# Nanobody substitutions against a Gallibacterium anatis RHS repeat protein

The surface covered by the binder is a run of β-strands and connecting loops on an RHS repeat domain-containing protein from Gallibacterium anatis. Aliphatic and aromatic side chains lie there among polar and charged ones.

Target sequence: MKRTFADGSTVKMERNSLGQLLSQTDSAGRTTAYRYNELGQITQISIGEQKQLFEYNDKGYLITQIDA

The binder is a 126-residue nanobody that starts as: QVQLVESGGGLVQAGGSLRLSCAASGNIGIVIEMGWYRQTPGSQRELVATIQNILNRFAGNTNYVDSVKGRFTISGDNAKNTVYLQMSSLKPEDTAVYYCNLESAPVGPGGEYNYWGQGTQVTVSS

Predicted complex (target, then binder):
């Protein structure tokens, strides 16, 4: 889905069938990508070569967050 | 438990200014975007302004509905998980209930993708 703002800039967003945001691209062409586990929790955010990784315990609480 | 606390609404004369704030607290997950929407009775809720949060920085793109461009400014403070709407040159047409929205990528159990505040009334008299 593409949104054009009053100043002419755009944000391009892609979502899966569950409505979860998969990616967004700003007006400078930078794309941020999002990954999720089966419980709908974020597991990865990436932009360019930078990544944040997220791991969870059996109760669904965050136990690890890694900047790579 | 996520909470969005709005403040700054009120009654103001046309041509005046108001500054709205919305502070987010609780297990909000990864904030993707925050923004302001407004609604009058009998109408759909309208986007007013949004600001992207990329890698915990409110330095991403902003977006405004055409009717407020040049008069309203959205900004954010990552340390406080707070966004602001500076409203200037207010017109009677800006009279509405203003709602804060937060779009999230959940990290904890029971997380939501969108959270809404309860709304704050802005009334602009002629």
């Amino acid at each position: 889905m593409k949104r054009t703002f009053a100043d002419g800039s755009t944000v391009k967003m892609e979502r899966n069938s569950l409505g979860q945001l998969l990616s967004q691209t700003d007006s400078a062409g930078r794309t941020t990508a999002y990954r999720y586990n089966e419980l709908g929790q974020i597991t990865q955010i990436s932009i360019g070569e930078q990544k944040q990784l997220f791991e969870y315990n059996d109760k669904g609480y965050l136990i690890t967050q890694i900047d790579a | 438990q996520v909470q969005l606390v709005e403040s700054g609404g009120g009654l103001v004369q046309a041509g005046g200014s108001l500054r709205l704030s919305c502070a987010a607290s609780g297990n909000i997950g990864i904030v993707i975007e925050m923004g302001w929407y407004r609604q009058t009775p009998g109408s759909q809720r309208e986007l007013v302004a949004t600001i992207q949060n990329i890698l915990n920085r409110f330095a991403g793109n902003t977006n405004y509905v055409d009717s407020v461009k040049g008069r309203f400014t959205i900004s954010g403070d990552n340390a406080k998980n707070t966004v602001y709407l500076q409203m200037s040159s207010l017109k009677p047409e800006d009279t509405a209930v203003y709602y804060c929205n937060l779009e999230s990528a959940p990290v904890g159990p029971g997380g939501e993708y969108n959270y809404w505040g309860q709304g704050t009334q802005v009334t602009v008299s002629s």

All structures and effects on binding described here are computed predictions, not laboratory measurements. Residues are numbered sequentially along each chain, not by an antibody scheme. Each trial makes substitutions in the parent, the best binder so far, and is judged against it.

## The three CDR loops

Trial 1 makes E103L in CDR3, which is inferior by the score. A hydrophobic side chain replaces a carboxylate, but neither design is placed reliably on the target, so contacts cannot explain the result.

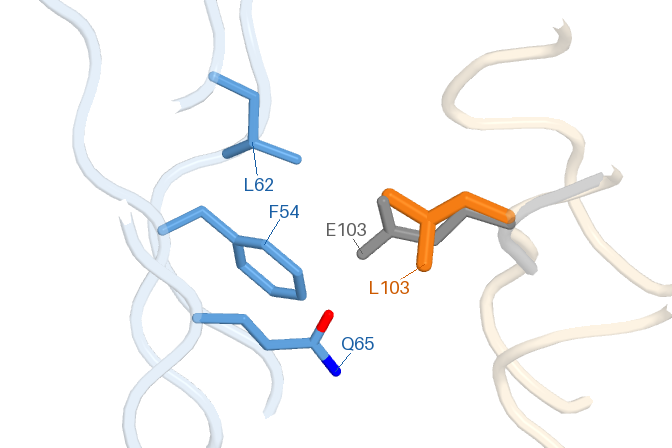
E103L near target F54, L62 and Q65, with the old binder overlaid on the new pose, the old side chain gray, the new orange and target residues blue. Only one of the repeated predictions is pictured each time, with dashes for its possible hydrogen bonds; only those that persist from model to model count as bonds in the text.

In trial 2, T50I+E103R is also inferior. CDR2 loses a hydroxyl and a CDR3 charge is reversed. The binding mode remains uncertain, and the two effects cannot be separated.

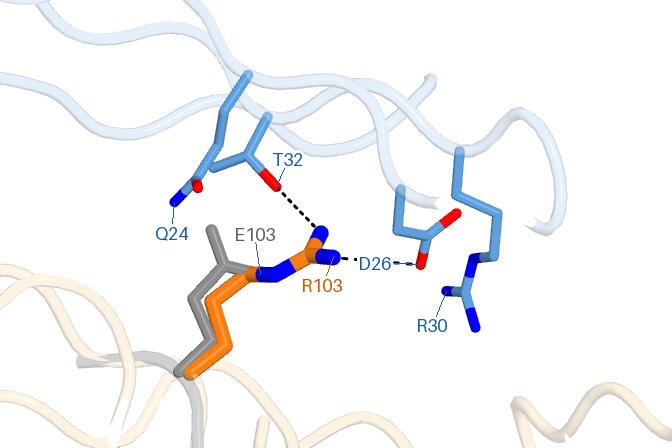
E103R near target Q24, D26, R30 and T32, with the old binder overlaid on the new pose.

Trial 3, L55T, gives an inferior design. This CDR2 side chain becomes smaller and more polar, with no dependable complex to show the consequences.

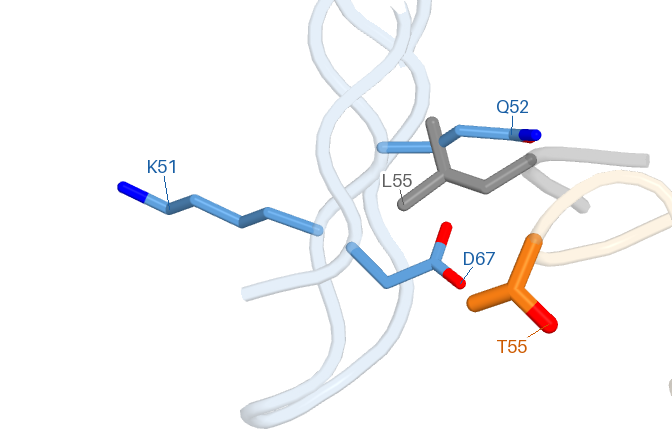
L55T near target K51, Q52 and D67, with the old binder overlaid on the new pose.

With I32S, trial 4 is inferior by the score. A small hydroxyl-bearing side chain replaces branched hydrocarbon in CDR1, and the interface stays unresolved.

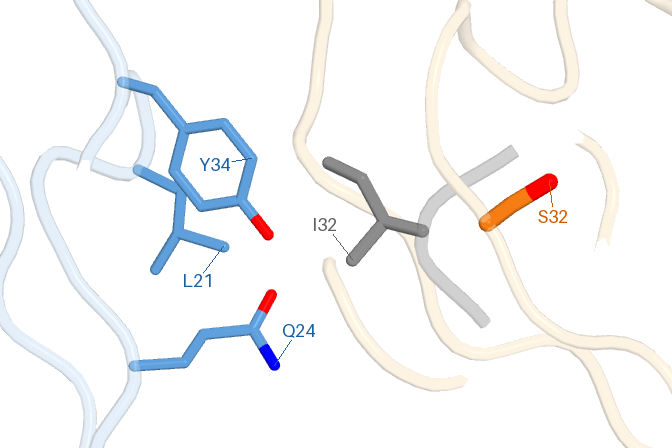
I32S beside target L21, Q24 and Y34.

Trial 5 introduces G108H, which is superior by the score and is carried forward. The nanobody now takes a defined position, although the CDR3 histidine only grazes target Q41. So little contact hardly explains the gain; replacing glycine may instead restrict the loop to a useful shape.

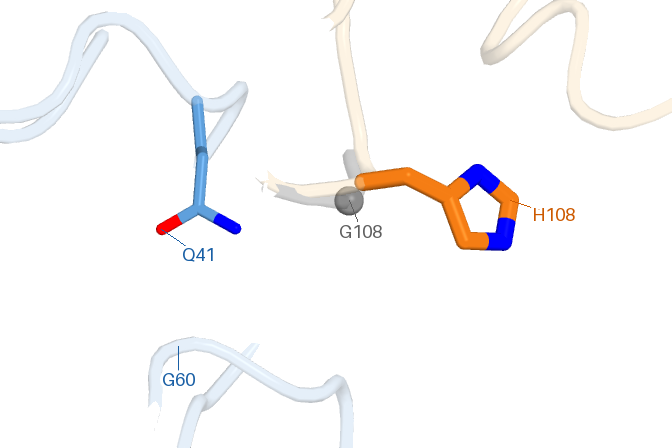
G108H beside target Q41 and G60.

## CDR3 at the target's Q41–I42 loop, and the neighbouring CDRs

Trial 6, A105I+P106L, is far inferior to the new parent. In the parent's CDR3, A105 rests against target I42, and P106 forms a backbone-to-backbone hydrogen bond with that residue. The variant has no reliable placement. Crowding at 105 or loss of proline's rigidity could disrupt this close approach.

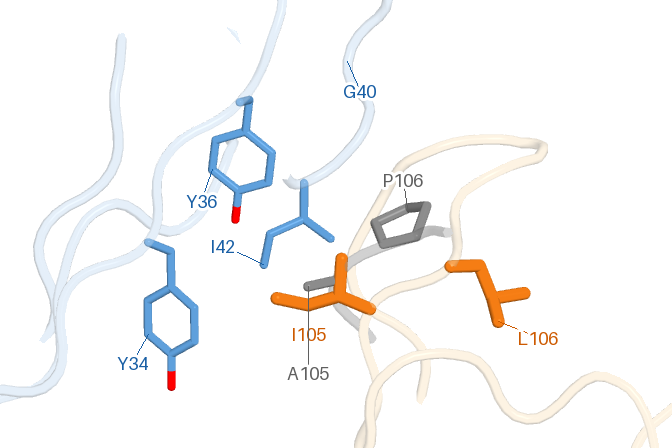
A105I+P106L with target Y34, Y36, G40 and I42.

N53R+S104T, in trial 7, is inferior by the score. Neither N53 in CDR2 nor S104 in CDR3 touches the target consistently, yet the variant's position becomes uncertain. The parent's contacts do not account for this.

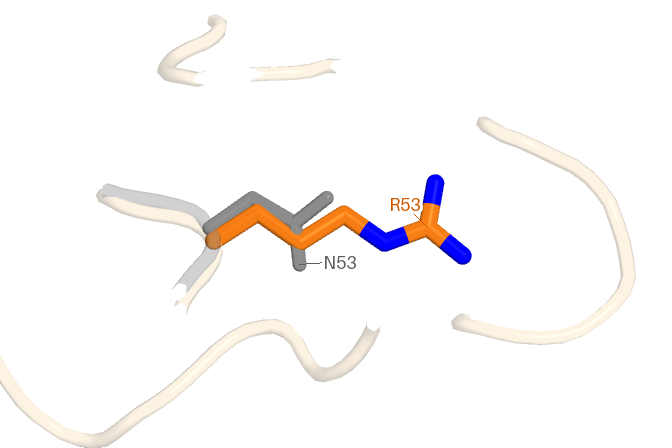
N53R, with no target residue close enough to draw.

Trial 8 combines V107W+P109L and is inferior by a wide margin. In the parent, the backbone of V107 hydrogen-bonds to target Q41, while the valine also meets target L62 and P109 lies against target G60. No trustworthy pose remains. This stretch of CDR3 may lack room for an indole, or may depend on the proline ring.

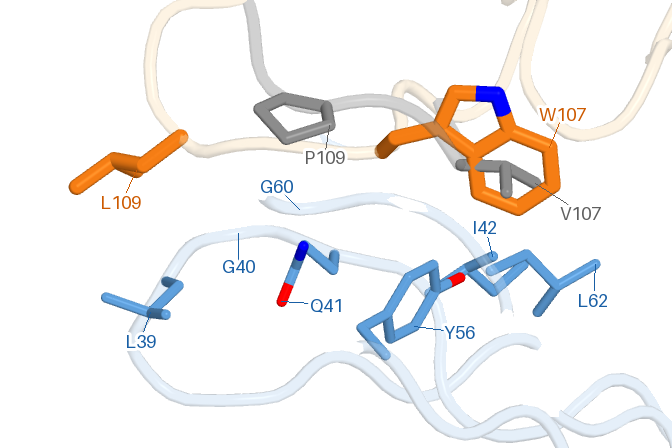
V107W+P109L with target Q41, I42, Y56, G60 and L62.

In trial 9, L55K proves inferior. The CDR2 leucine lies against target I47 and Q50, whereas the lysine variant cannot be placed with confidence. A charged amine is probably a poor neighbour for the hydrocarbon of I47.

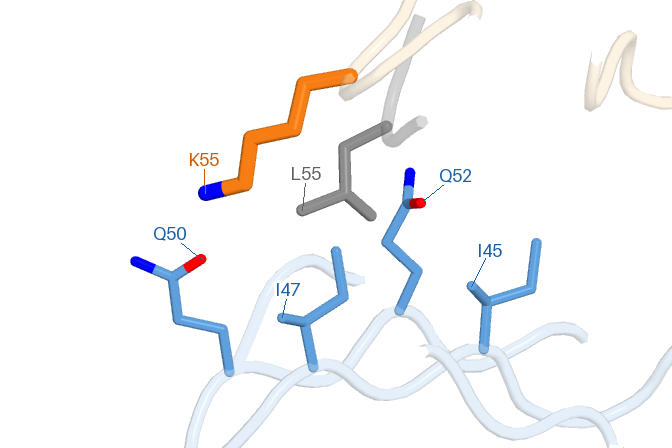
L55K facing target I45, I47, Q50 and Q52.

Trial 10 makes N56G, which is superior by the score and joins the parent. Neither residue keeps a contact with the target. Glycine may let CDR2 turn more easily, but the contacts offer no direct explanation.

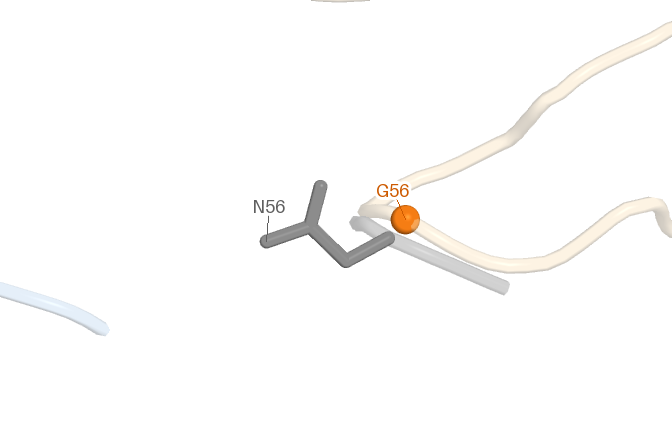
N56G, with no target residue within drawing distance.

I32A+P106A makes trial 11 far inferior. The parent's I32 sits against target L21 and Y34, and P106 pairs with the backbone of target I42; the variant has no well-defined pose. Alanine offers less hydrophobic surface at 32 and less restraint at 106, and either loss could be responsible.

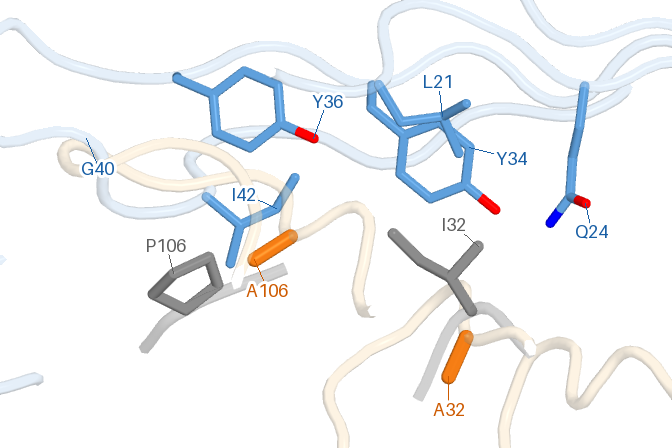
I32A+P106A overlaid on the earlier design's pose, near target L21, Y34, Y36 and I42.

## CDR2 across the target's strands

Trial 12, N53G+L55F, is far superior by the score, and both substitutions are kept. F55 retains leucine's contacts with target I47, Q50 and Q52 and extends to I45 and A68. Position 53, which brushes target Q24 and Y34 as asparagine, brushes only Y34 as glycine. Binder I54 now meets target I47, and target A6 gains a backbone hydrogen bond with binder Y64 and contact with binder D66, while binder Q52 leaves target V11. The broad phenyl ring plausibly covers the nonpolar patch better, though glycine may also help the loop settle.

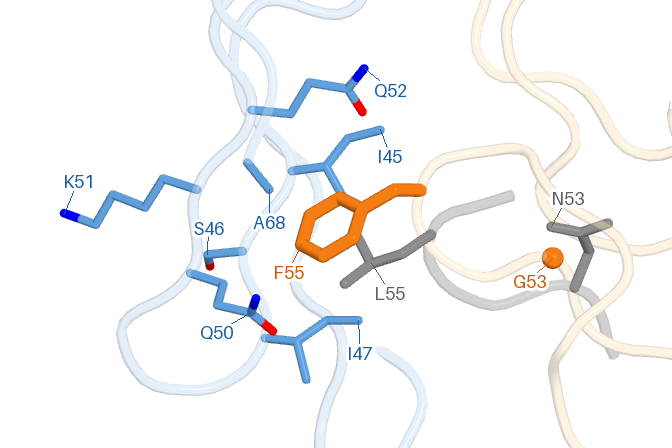
N53G+L55F with target I45, I47, Q50, Q52 and A68.

Trial 13, T50Q, is about level with the parent and is not retained. Threonine only skims target R3 and F5; the longer glutamine hydrogen-bonds to R3 and rests on F5. Binder Y37 and N63 also gain hydrogen bonds to target R3 and S9, respectively. The cost of stripping water from polar groups may offset these additions.

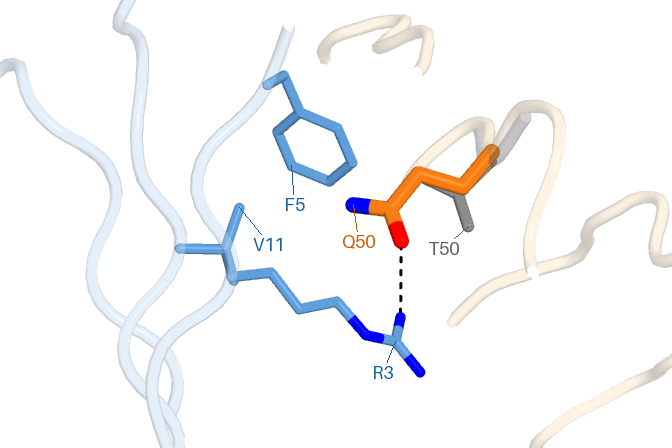
T50Q beside target R3, F5 and V11.

## CDR3 and CDR1 around target Y34 and R3

In trial 14, A105L is far inferior by the score. Alanine contacts target I42 alone, while leucine also reaches Y34 and Y36. Binder V107 gains contact with target F54, and binder K69 trades contact with target A6 for a salt bridge to D7. However, the backbone hydrogen bonds from binder P106 to target I42 and from binder Y64 to target A6 both disappear. Extra bulk probably pushes the main chains apart, consistent with the earlier variant containing A105I.

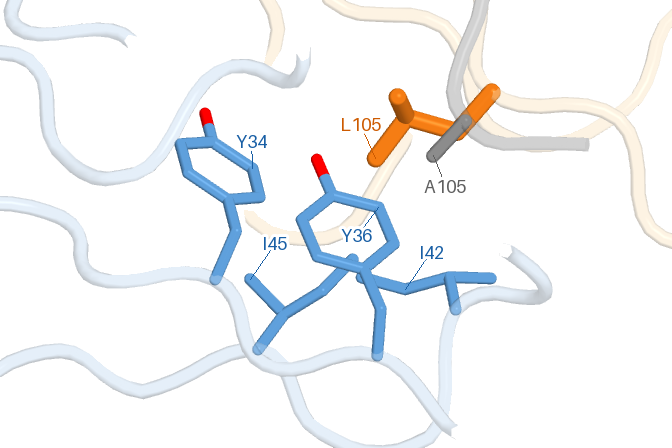
A105L among target Y34, Y36, I42 and I45.

E33V leaves trial 15 greatly inferior. The CDR1 glutamate forms a salt bridge with target R3, whereas valine makes only glancing contact with R3, M13 and Q24. Binder Y64 and K69 also lose target A6, and F55 loses target A68. The charge pair appears to hold the wider interface in register.

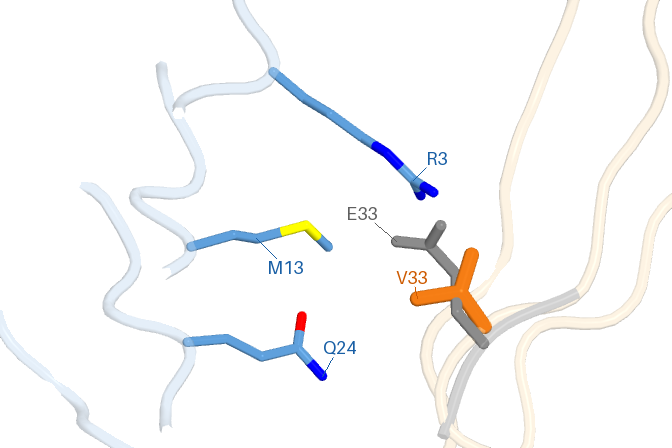
E33V near target R3, M13 and Q24.

Trial 16 makes I32Y, which is inferior. Tyrosine keeps isoleucine's contacts with target L21 and Y34 and adds a hydrogen bond to Y36. Binder Y37, K69 and Y113 gain polar interactions, but binder L47 leaves target R3 and binder N61 loses its hydrogen bond to target D26. Accommodating the ring may shift the framework unfavorably.

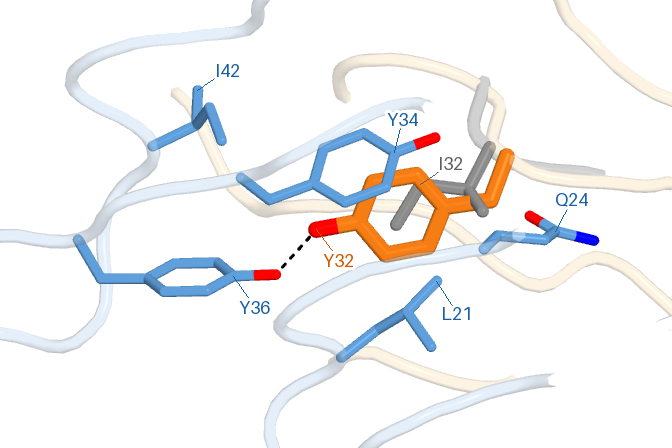
I32Y with target L21, Q24, Y34, Y36 and I42.

## CDR2 at target I45 and I47

Trial 17, I54E+F55Y, is far inferior by the score. Unlike isoleucine, which meets target I47, E54 finds no lasting partner. Y55 hydrogen-bonds to target Q50 and still touches Q52, but gives up I45, I47 and A68. Binder Y37 gains a hydrogen bond to target R3 as binder N61 loses its bond to target D26. Added polarity probably draws CDR2 off the nonpolar patch, though neither substitution is isolated.

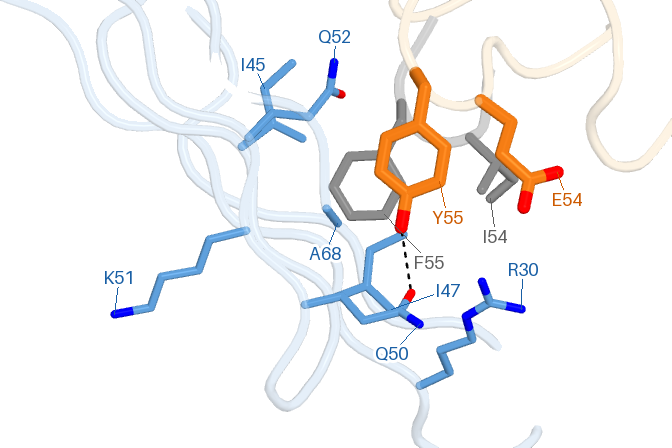
I54E+F55Y with target I45, I47, Q50, Q52 and A68.

In trial 18, F55D is inferior by a large margin. Of phenylalanine's broad footprint, aspartate keeps only a faint contact with target Q52. Binder I30 and I54 separate from target I45 and I47, respectively, and the same exchange of hydrogen bonds at binder Y37 and N61 recurs. A short carboxylate seems poorly suited to covering isoleucines, in keeping with the results for threonine and lysine here.

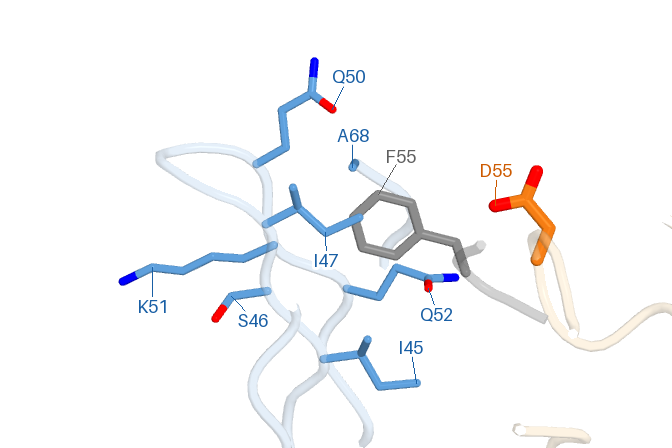
F55D facing target I45, I47, Q50, Q52 and A68.

## The whole interface

The best design carries N53G+L55F+N56G+G108H. It is far superior to the start by the score, and its interface is predicted with confidence.

Final sequence: QVQLVESGGGLVQAGGSLRLSCAASGNIGIVIEMGWYRQTPGSQRELVATIQGIFGRFAGNTNYVDSVKGRFTISGDNAKNTVYLQMSSLKPEDTAVYYCNLESAPVHPGGEYNYWGQGTQVTVSS

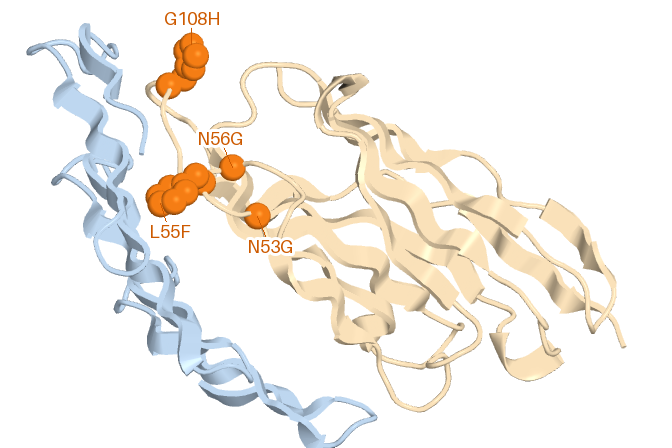
The final complex, with the target pale blue, the binder pale orange and side chains that differ from the start as orange spheres.

The predictions favor nonpolar cover over target I45 and I47, supplied by phenylalanine at binder position 55 together with I54 and I30. They also favor isoleucine at 32 against target L21 and Y34, and an acidic side chain at 33 opposite target R3. Binder E103 forms another salt bridge, with target R15.

In CDR3, the preferred arrangement keeps a small alanine at 105 and the backbone hydrogen bonds from P106 and V107 to target I42 and Q41. Framework Y64 similarly pairs with the backbone of target A6. Histidine at 108 and glycine at 56 are favored despite little or no contact, possibly through loop shape, while glycine at 53 is supported only in combination with F55.

The changes to avoid, by these predictions, are polar or charged residues at 55, added bulk at 105, loss of the charge at 33, and paired substitutions that remove a CDR3 proline. Extra side-chain contacts do not improve predicted binding in the variants where they come at the expense of existing backbone pairing or framework contacts.